The target was an antibiotic biosynthesis monooxygenase from Chloroflexota.

Target sequence: MEVPIVITEVAIFTALPGKDDQLGHAILQGLDIVRQHSECITAHATRCIEQPGRYMVNIVWTSLEAHTVDFRGGPLFPQWRGYIDGLIEGSAEIFHYQPF

Starting nanobody, numbered sequentially along the chain: QVQLVESGGGLVQAGGSLRLSCAASGSIIGTYSNGWYRQAPGKQRELVAAIARGGRIAYADSVKGRFTLSRDNAKNTVYLQMNSLKPEDTAVYYCNVHGKEEYWGQGTQVTVSS

Predicted structure:
């Protein structure tokens, strides 16, 4: 019997100039939206010490598709984007990790 | 306030089984995601198994096929059935509830002897 393996999303965000603190606050508010998702297990954010304004978001999902299909195609995604759009430089760096 | 109380730990020989329980003092088990974490001496706490708000259960790769998480909403309790235990599973096991606030139990020791 195949069992689902937890998947960790790691997303790196970099604030636009002058938006360091604003982005941090927006990320924390936005994670409350992410946590409403039925397939989200945990969601946390940390700030890079070496580069103020660089943030790492770690979200544990029940599957890769829970993030890449269900969340991104669902009604919570635009709400999440509404918090961080206009505050980030470029696009987020996003990768998914599995336990080994 | 909300309290999480783990039980069911103990000493067991390799290949044996234990069943951990996590009882919550509030009606939060069916509302938020719940997880079991473990921490061995000198190591970071790691996620072992979790049930998402939608009810889907997922595991760390190291325990898949050996551990089974289940939930009893009427008893406000989450269980972790641990089979085929290995010495590497020796750790303090913690129950967690993750929502807007995060709650942790005090932990229960599991020791697997060779």
């Amino acid at each position: 019997m195949e069992v689902p393996i937890v998947i960790t999303e790691v997303a790196i965000f970099t604030a636009l100039p002058g938006k360091d603190d604003q982005l941090g606050h927006a990320i924390l508010q936005g994670l409350d939206i992410v946590r409403q998702h039925s397939e989200c297990i945990t969601a946390h954010a940390t700030r890079c010490i070496e580069q103020p304004g660089r943030y790492m978001v770690n979200i544990v999902w029940t599957s890769l598709e829970a993030h890449t299909v269900d969340f991104r195609g669902g009604p919570l995604f635009p709400q999440w984007r509404g918090y961080i759009d206009g505050l980030i430089e470029g696009s987020a760096e996003i990768f998914h990790y599995q336990p080994f | 306030q909300v309290q999480l109380v783990e039980s069911g730990g103990g000493l067991v020989q390799a290949g044996g089984s234990l069943r951990l329980s996590c009882a919550a003092s509030g009606s939060i088990i069916g509302t938020y995601s719940n997880g079991w974490y473990r921490q061995a001496p000198g190591k970071q706490r790691e996620l072992v198994a979790a049930i998402a708000r939608g009810g889907r259960i997922a595991y760390a790769d190291s325990v898949k096929g050996r551990f089974t998480l289940s939930r009893d909403n009427a008893k406000n309790t989450v269980y972790l059935q641990m089979n085929s235990l290995k010495p590497e599973d020796t750790a303090v096991y913690y129950c967690n509830v993750h929502g807007k606030e995060e709650y942790w139990g005090q932990g229960t020791q599991v020791t697997v002897s060779s």

All structures and binding outcomes described here were computed rather than measured.

## Design 1

The binder substitutions T31K in CDR1 and H98F and K100G in CDR3 gave a predicted loss. H98 had hydrogen-bonded to target R35 and the A43 backbone while lying against R35, T42 and H44. Binder K100 had only grazed target D32, and T31 had no consistent contact. The variant could not be placed reliably. Phenylalanine cannot make histidine's hydrogen bonds, a plausible cause that this combination did not isolate.

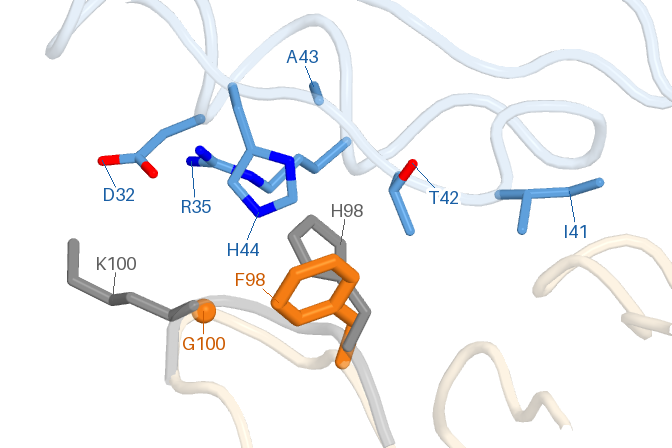
H98F and K100G overlaid on the earlier pose near target D32, R35 and H44, with old side chains gray, new ones orange and target residues blue. The close-ups each come from a single predicted structure, whose polar contacts are dashed; a bond that most other predictions lack is treated as absent in the text.

## Design 2

R53F alone, in CDR2, produced a predicted loss against the starting design. The arginine had touched target Q36 and S38 and hydrogen-bonded to both backbones, reaching Q36 through its side chain. No dependable pose emerged with phenylalanine, suggesting that this helix end prefers a hydrogen-bond donor to an aromatic ring.

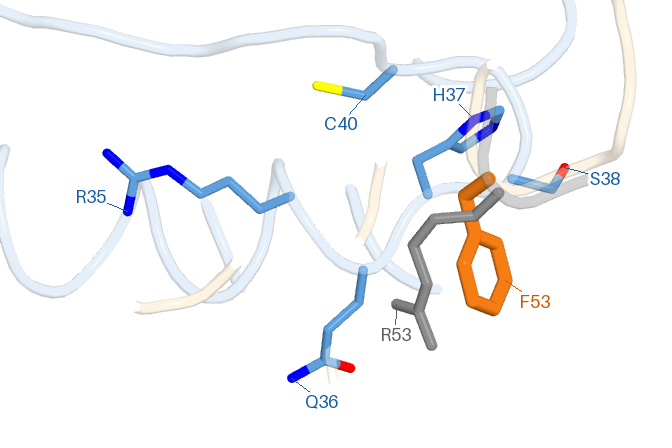
R53F overlaid on the earlier pose beside target Q36 and S38.

## Design 3

Combining G54N and A58G in CDR2 with E102R in CDR3 led to a predicted loss. G54 had shared a backbone hydrogen bond with target S38, A58 had rested on target P4 and V6, and E102 had hydrogen-bonded to target H44. The new contacts were uncertain. Crowding at 54, lost packing at 58 or charge reversal at 102 could each have contributed.

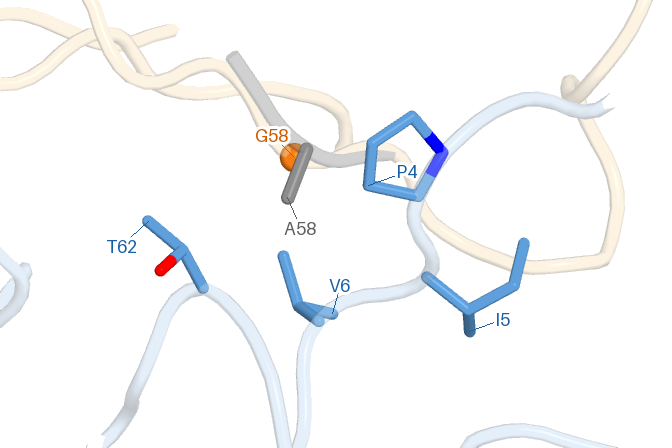
A58G overlaid on the earlier pose near target P4 and V6.

## Design 4

R56K and A58M in CDR2, with E102Q, registered a predicted loss. Binder R56 had formed a salt bridge with target E39 and touched T62. Lysine keeps that charge and glutamine can still hydrogen-bond, whereas methionine adds bulk beside target P4 and V6. With no trustworthy pose, the cause remained unresolved.

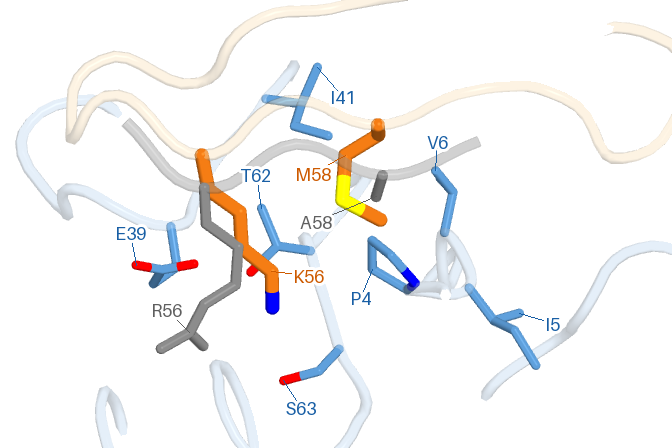
A58M and R56K with target P4, V6, E39 and T62.

## Design 5

Y59V in CDR2 brought a predicted gain and became the running best. Like tyrosine, valine lay against target V3 and made backbone hydrogen bonds with P4 and V6. In the binder framework, K64 gained packing and a salt bridge with target E2, while D61 moved from target P99 to I5. Valine favors extended backbones and may have supported this pairing, although its own unchanged contacts did not explain the gain.

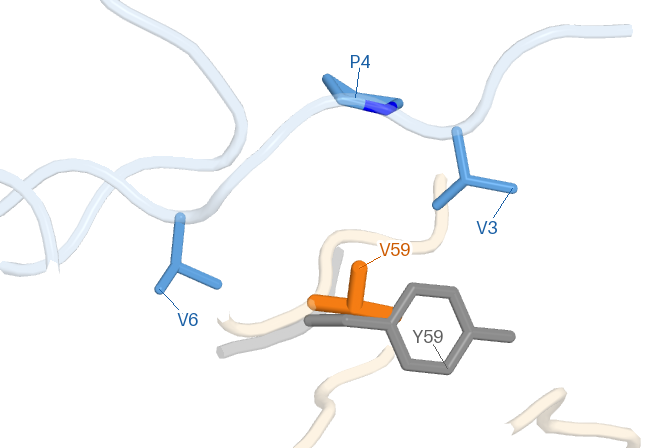
Y59V beside target V3, P4 and V6.

## Design 6

S33A in CDR1, A52S in CDR2 and the reversion V59Y gave a large predicted loss. S33 had touched target I41 and hydrogen-bonded to its backbone, and A52 had rested against target E39. The variant's placement was uncertain. Undoing the favorable valine probably contributed, but the effects of removing a hydroxyl at 33 and adding one at 52 could not be separated from it.

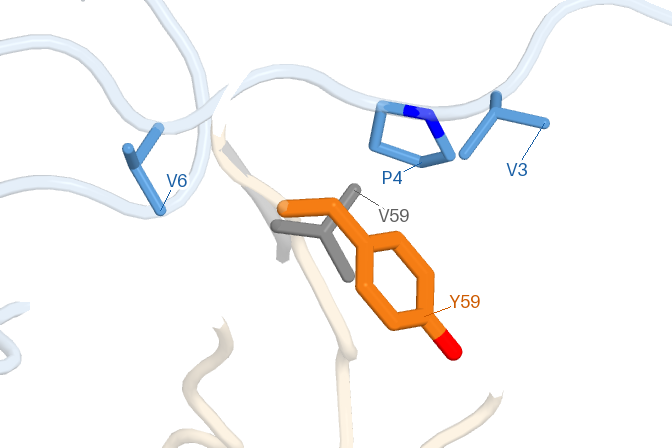
V59Y beside target V3, P4 and V6.

## Design 7

With A52S, G54Y and E102T, the predicted loss was large, and no reliable pose was found. The CDR2 substitutions enlarged small residues next to target S38 and E39, possibly obstructing the backbone hydrogen bond from binder position 54. Threonine at 102 may also have been too short to reach target H44.

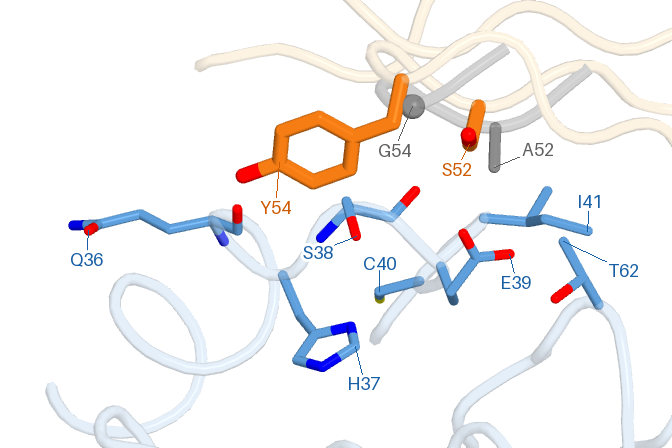
A52S and G54Y overlaid on the earlier pose near target S38 and E39.

## Design 8

R53K, together with G99Q and E102D in CDR3, yielded a large predicted gain, and all were carried forward. K53 kept the contacts with target Q36 and added a hydrogen bond to the R35 backbone, although the backbone bond to S38 disappeared. Binder Q99 hydrogen-bonded through its own backbone to target R35, which glycine had only brushed. D102 preserved the bond to target H44. Closer engagement of R35 was a plausible explanation, but no substitution was tested alone.

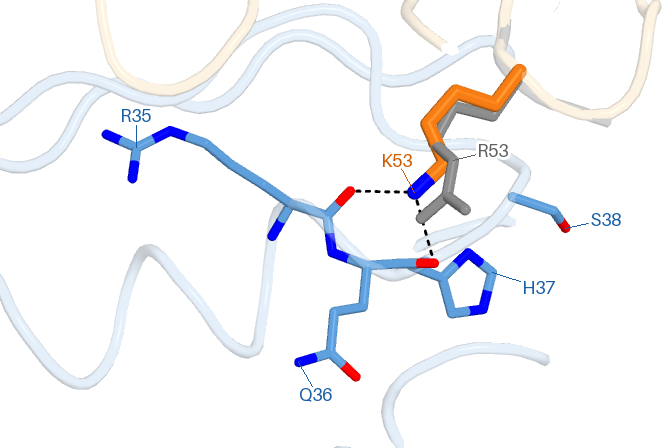
R53K with target R35, Q36 and S38.

## Design 9

H98L on its own caused a large predicted loss. The histidine had hydrogen-bonded to target R35 and the A43 backbone and lain against T42 and H44, whereas the leucine variant had no well-defined pose. A branched hydrocarbon apparently could not replace the flat, polar ring.

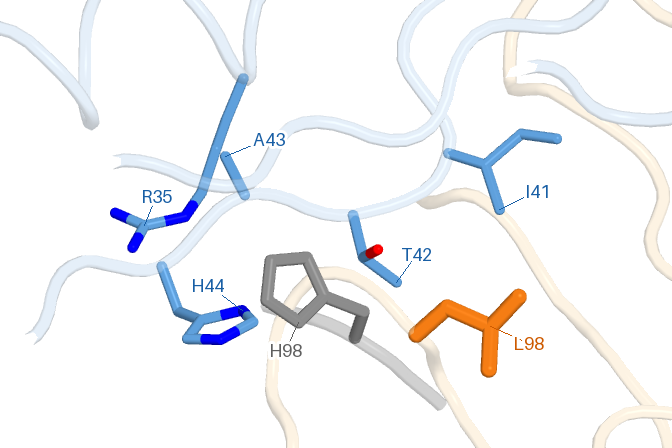
H98L among target R35, T42, A43 and H44.

## Design 10

G54D, H98P and Q99T together resulted in a large predicted loss. They altered the residues bonding to target S38, R35 and A43, and the new contacts could not be established. Proline removes the histidine ring and restricts the backbone, which may have distorted CDR3, while aspartate at 54 may have been repelled by target E39.

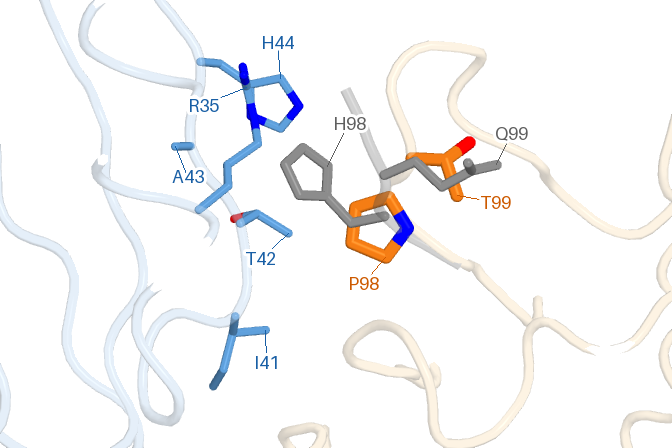
H98P and Q99T overlaid on the earlier pose near target R35, T42 and H44.

## Design 11

Introducing G54W, Q99W and D102W incurred a large predicted loss. The replaced residues had hydrogen-bonded to target S38, R35 and H44, respectively. The variant lacked a credible pose, perhaps because these close polar contacts left too little room for indole rings.

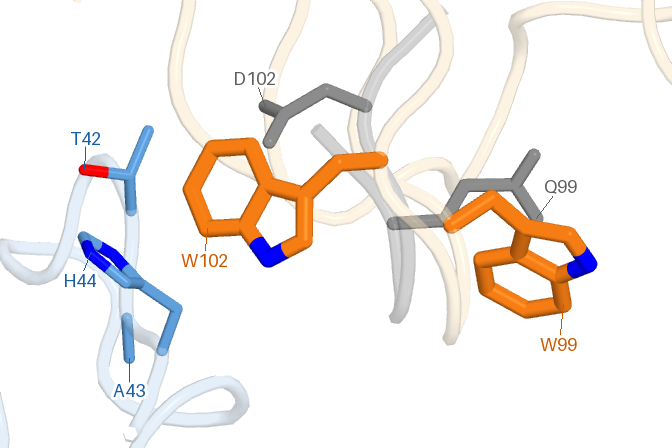
D102W and Q99W with target T42, A43 and H44.

## Design 12

For R56E alone, the outcome was a large predicted loss. In the running best, R56 lay against target E39 and T62, though without its original salt bridge. Glutamate would put a negative charge beside E39, so repulsion was a likely cause, but no firm pose was available to support this.

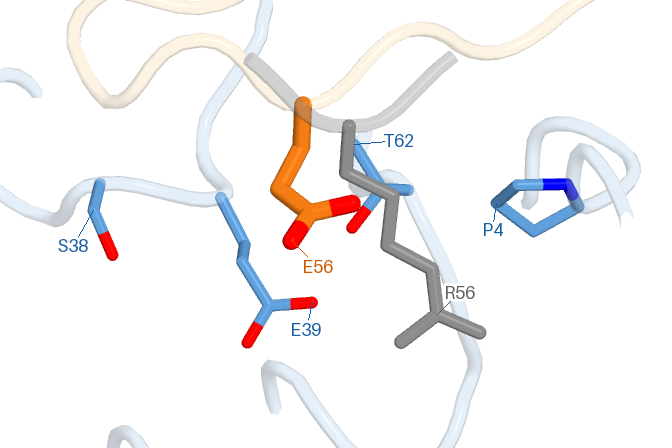
R56E near target E39 and T62.

## Design 13

S33A, I57P in CDR2 and Q99N produced a predicted gain and entered the running best. A33 still touched target I41 but lost the hydrogen bond to its backbone. P57 settled against target V3, which isoleucine had only skimmed, and N99 gave up the backbone bond to target R35. Proline's packing or rigidity may have compensated, though its contribution was not isolated. Neither lost hydrogen bond appeared essential.

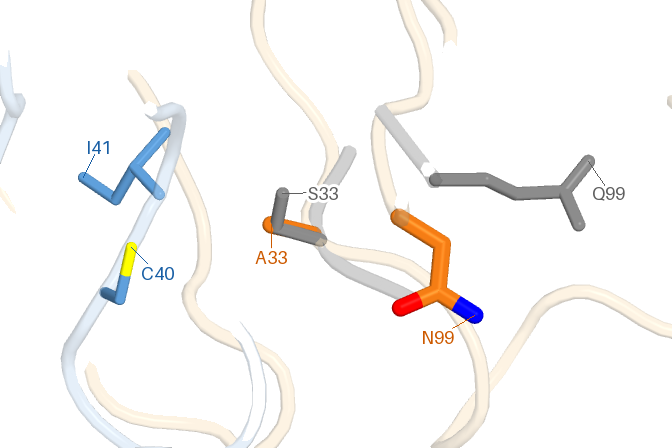
S33A and Q99N with target C40 and I41.

## Design 14

The single CDR2 substitution A50F led to a large predicted loss. Alanine's methyl group had sat directly against target I41, and the variant could not be positioned with confidence. Although phenylalanine is also hydrophobic, it probably exceeded the space available.

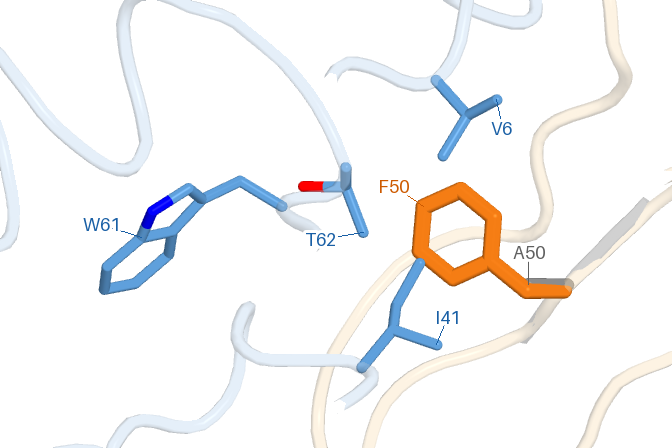
A50F overlaid on the earlier pose near target V6 and I41.

## Design 15

A52G, the reversion K53R and N96T in CDR3 gave a predicted gain and were retained. G52 exchanged packing on target E39 for light contact with S38, C40, I41 and T62. R53 kept lysine's bond to the target R35 backbone and recovered packing on Q36 and the backbone bond with S38. Binder position 96 had no persistent contact before or after.

Elsewhere, binder H98 gained contact with target I41, while binder R56, P57 and A60 lost packing on target E39, V3 and P99, respectively. Glycine may have let CDR2 settle closer to the target loop, but these mixed changes identified no single cause.

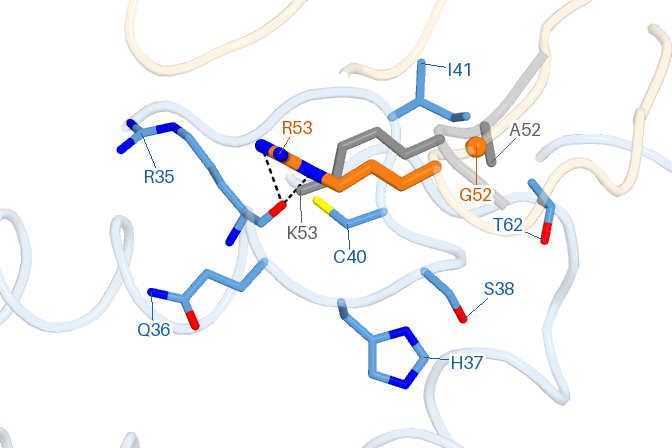
K53R and A52G with target R35, Q36, S38 and I41.

## Design 16

K100D, tested alone, showed a large predicted loss. The lysine had by then formed a salt bridge with target D32, whereas aspartate made no lasting contact. Binder R56 regained packing on target E39, but this apparently did not offset replacing an attractive charge pair with like charges.

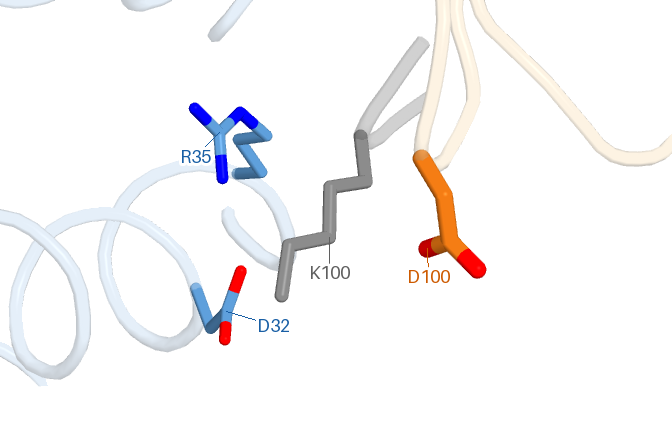
K100D near target D32 and R35.

## Design 17

A33L, R56H and A58R brought a large predicted loss. A33 had rested on target I41 and A58 on target P4, V6 and T62, while R56 had only marginal contacts. No convincing pose remained. Overfilling one or both alanine sites seemed the likeliest explanation.

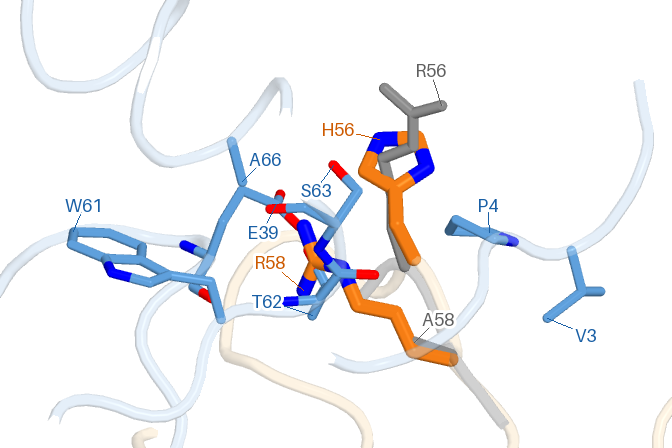
A58R and R56H overlaid on the earlier pose near target P4, E39 and T62.

## Design 18

After G52D, R53F and A58S, the predicted loss was large and the pose indeterminate. Phenylalanine, already unfavorable alone at 53, removed the donor to the target R35 backbone. Aspartate added bulk and charge near target S38 and I41, and serine added polarity beside target P4 and V6, either of which may have compounded the loss.

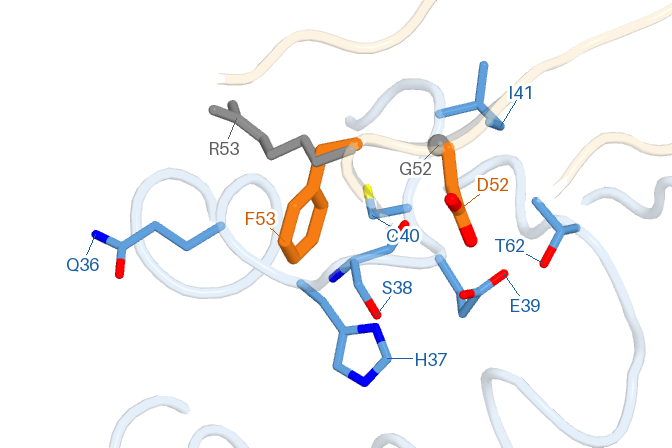
R53F and G52D overlaid on the earlier pose near target Q36, S38 and I41.

## The final design and what the predictions favor

Design 15 was the overall best: QVQLVESGGGLVQAGGSLRLSCAASGSIIGTYANGWYRQAPGKQRELVAAIGRGGRPAVADSVKGRFTLSRDNAKNTVYLQMNSLKPEDTAVYYCTVHNKEDYWGQGTQVTVSS

It carried S33A, A52G, I57P, Y59V, N96T, G99N and E102D, with a confidently modelled interface and a large predicted gain over the start.

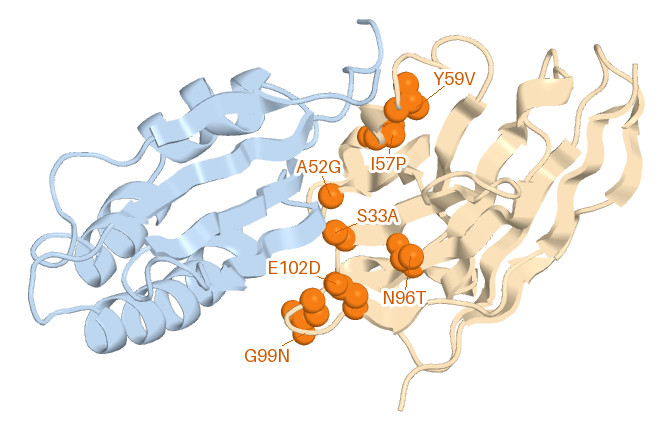
The final complex, with the target pale blue, the binder pale orange and side chains that differ from the start as orange spheres.

The predictions favored close backbone contact along CDR2. Binder V59 paired with the target P4 and V6 backbones, supported by framework L47 on target V6, D61 on target I5 and a salt bridge from K64 to target E2. Binder R53 and G54 paired with target S38. Small side chains suited the surrounding positions: alanine at 33 and 50 against target I41, alanine at 58 against target P4, V6 and T62, and glycine at 52 and 54.

At the polar sites, the predictions favored arginine or lysine at binder position 53 for the target backbone around R35, histidine at 98 against target I41 and T42, lysine at 100 opposite target D32, and an acidic residue at 102 for target H44.

The clearest features to avoid, each a predicted loss alone, were phenylalanine at 50 or 53, leucine at 98, and negative charge at 56 or 100. Bulky residues at 33, 54, 58 and 102 also accompanied predicted losses, but only in combinations, so that evidence was weaker.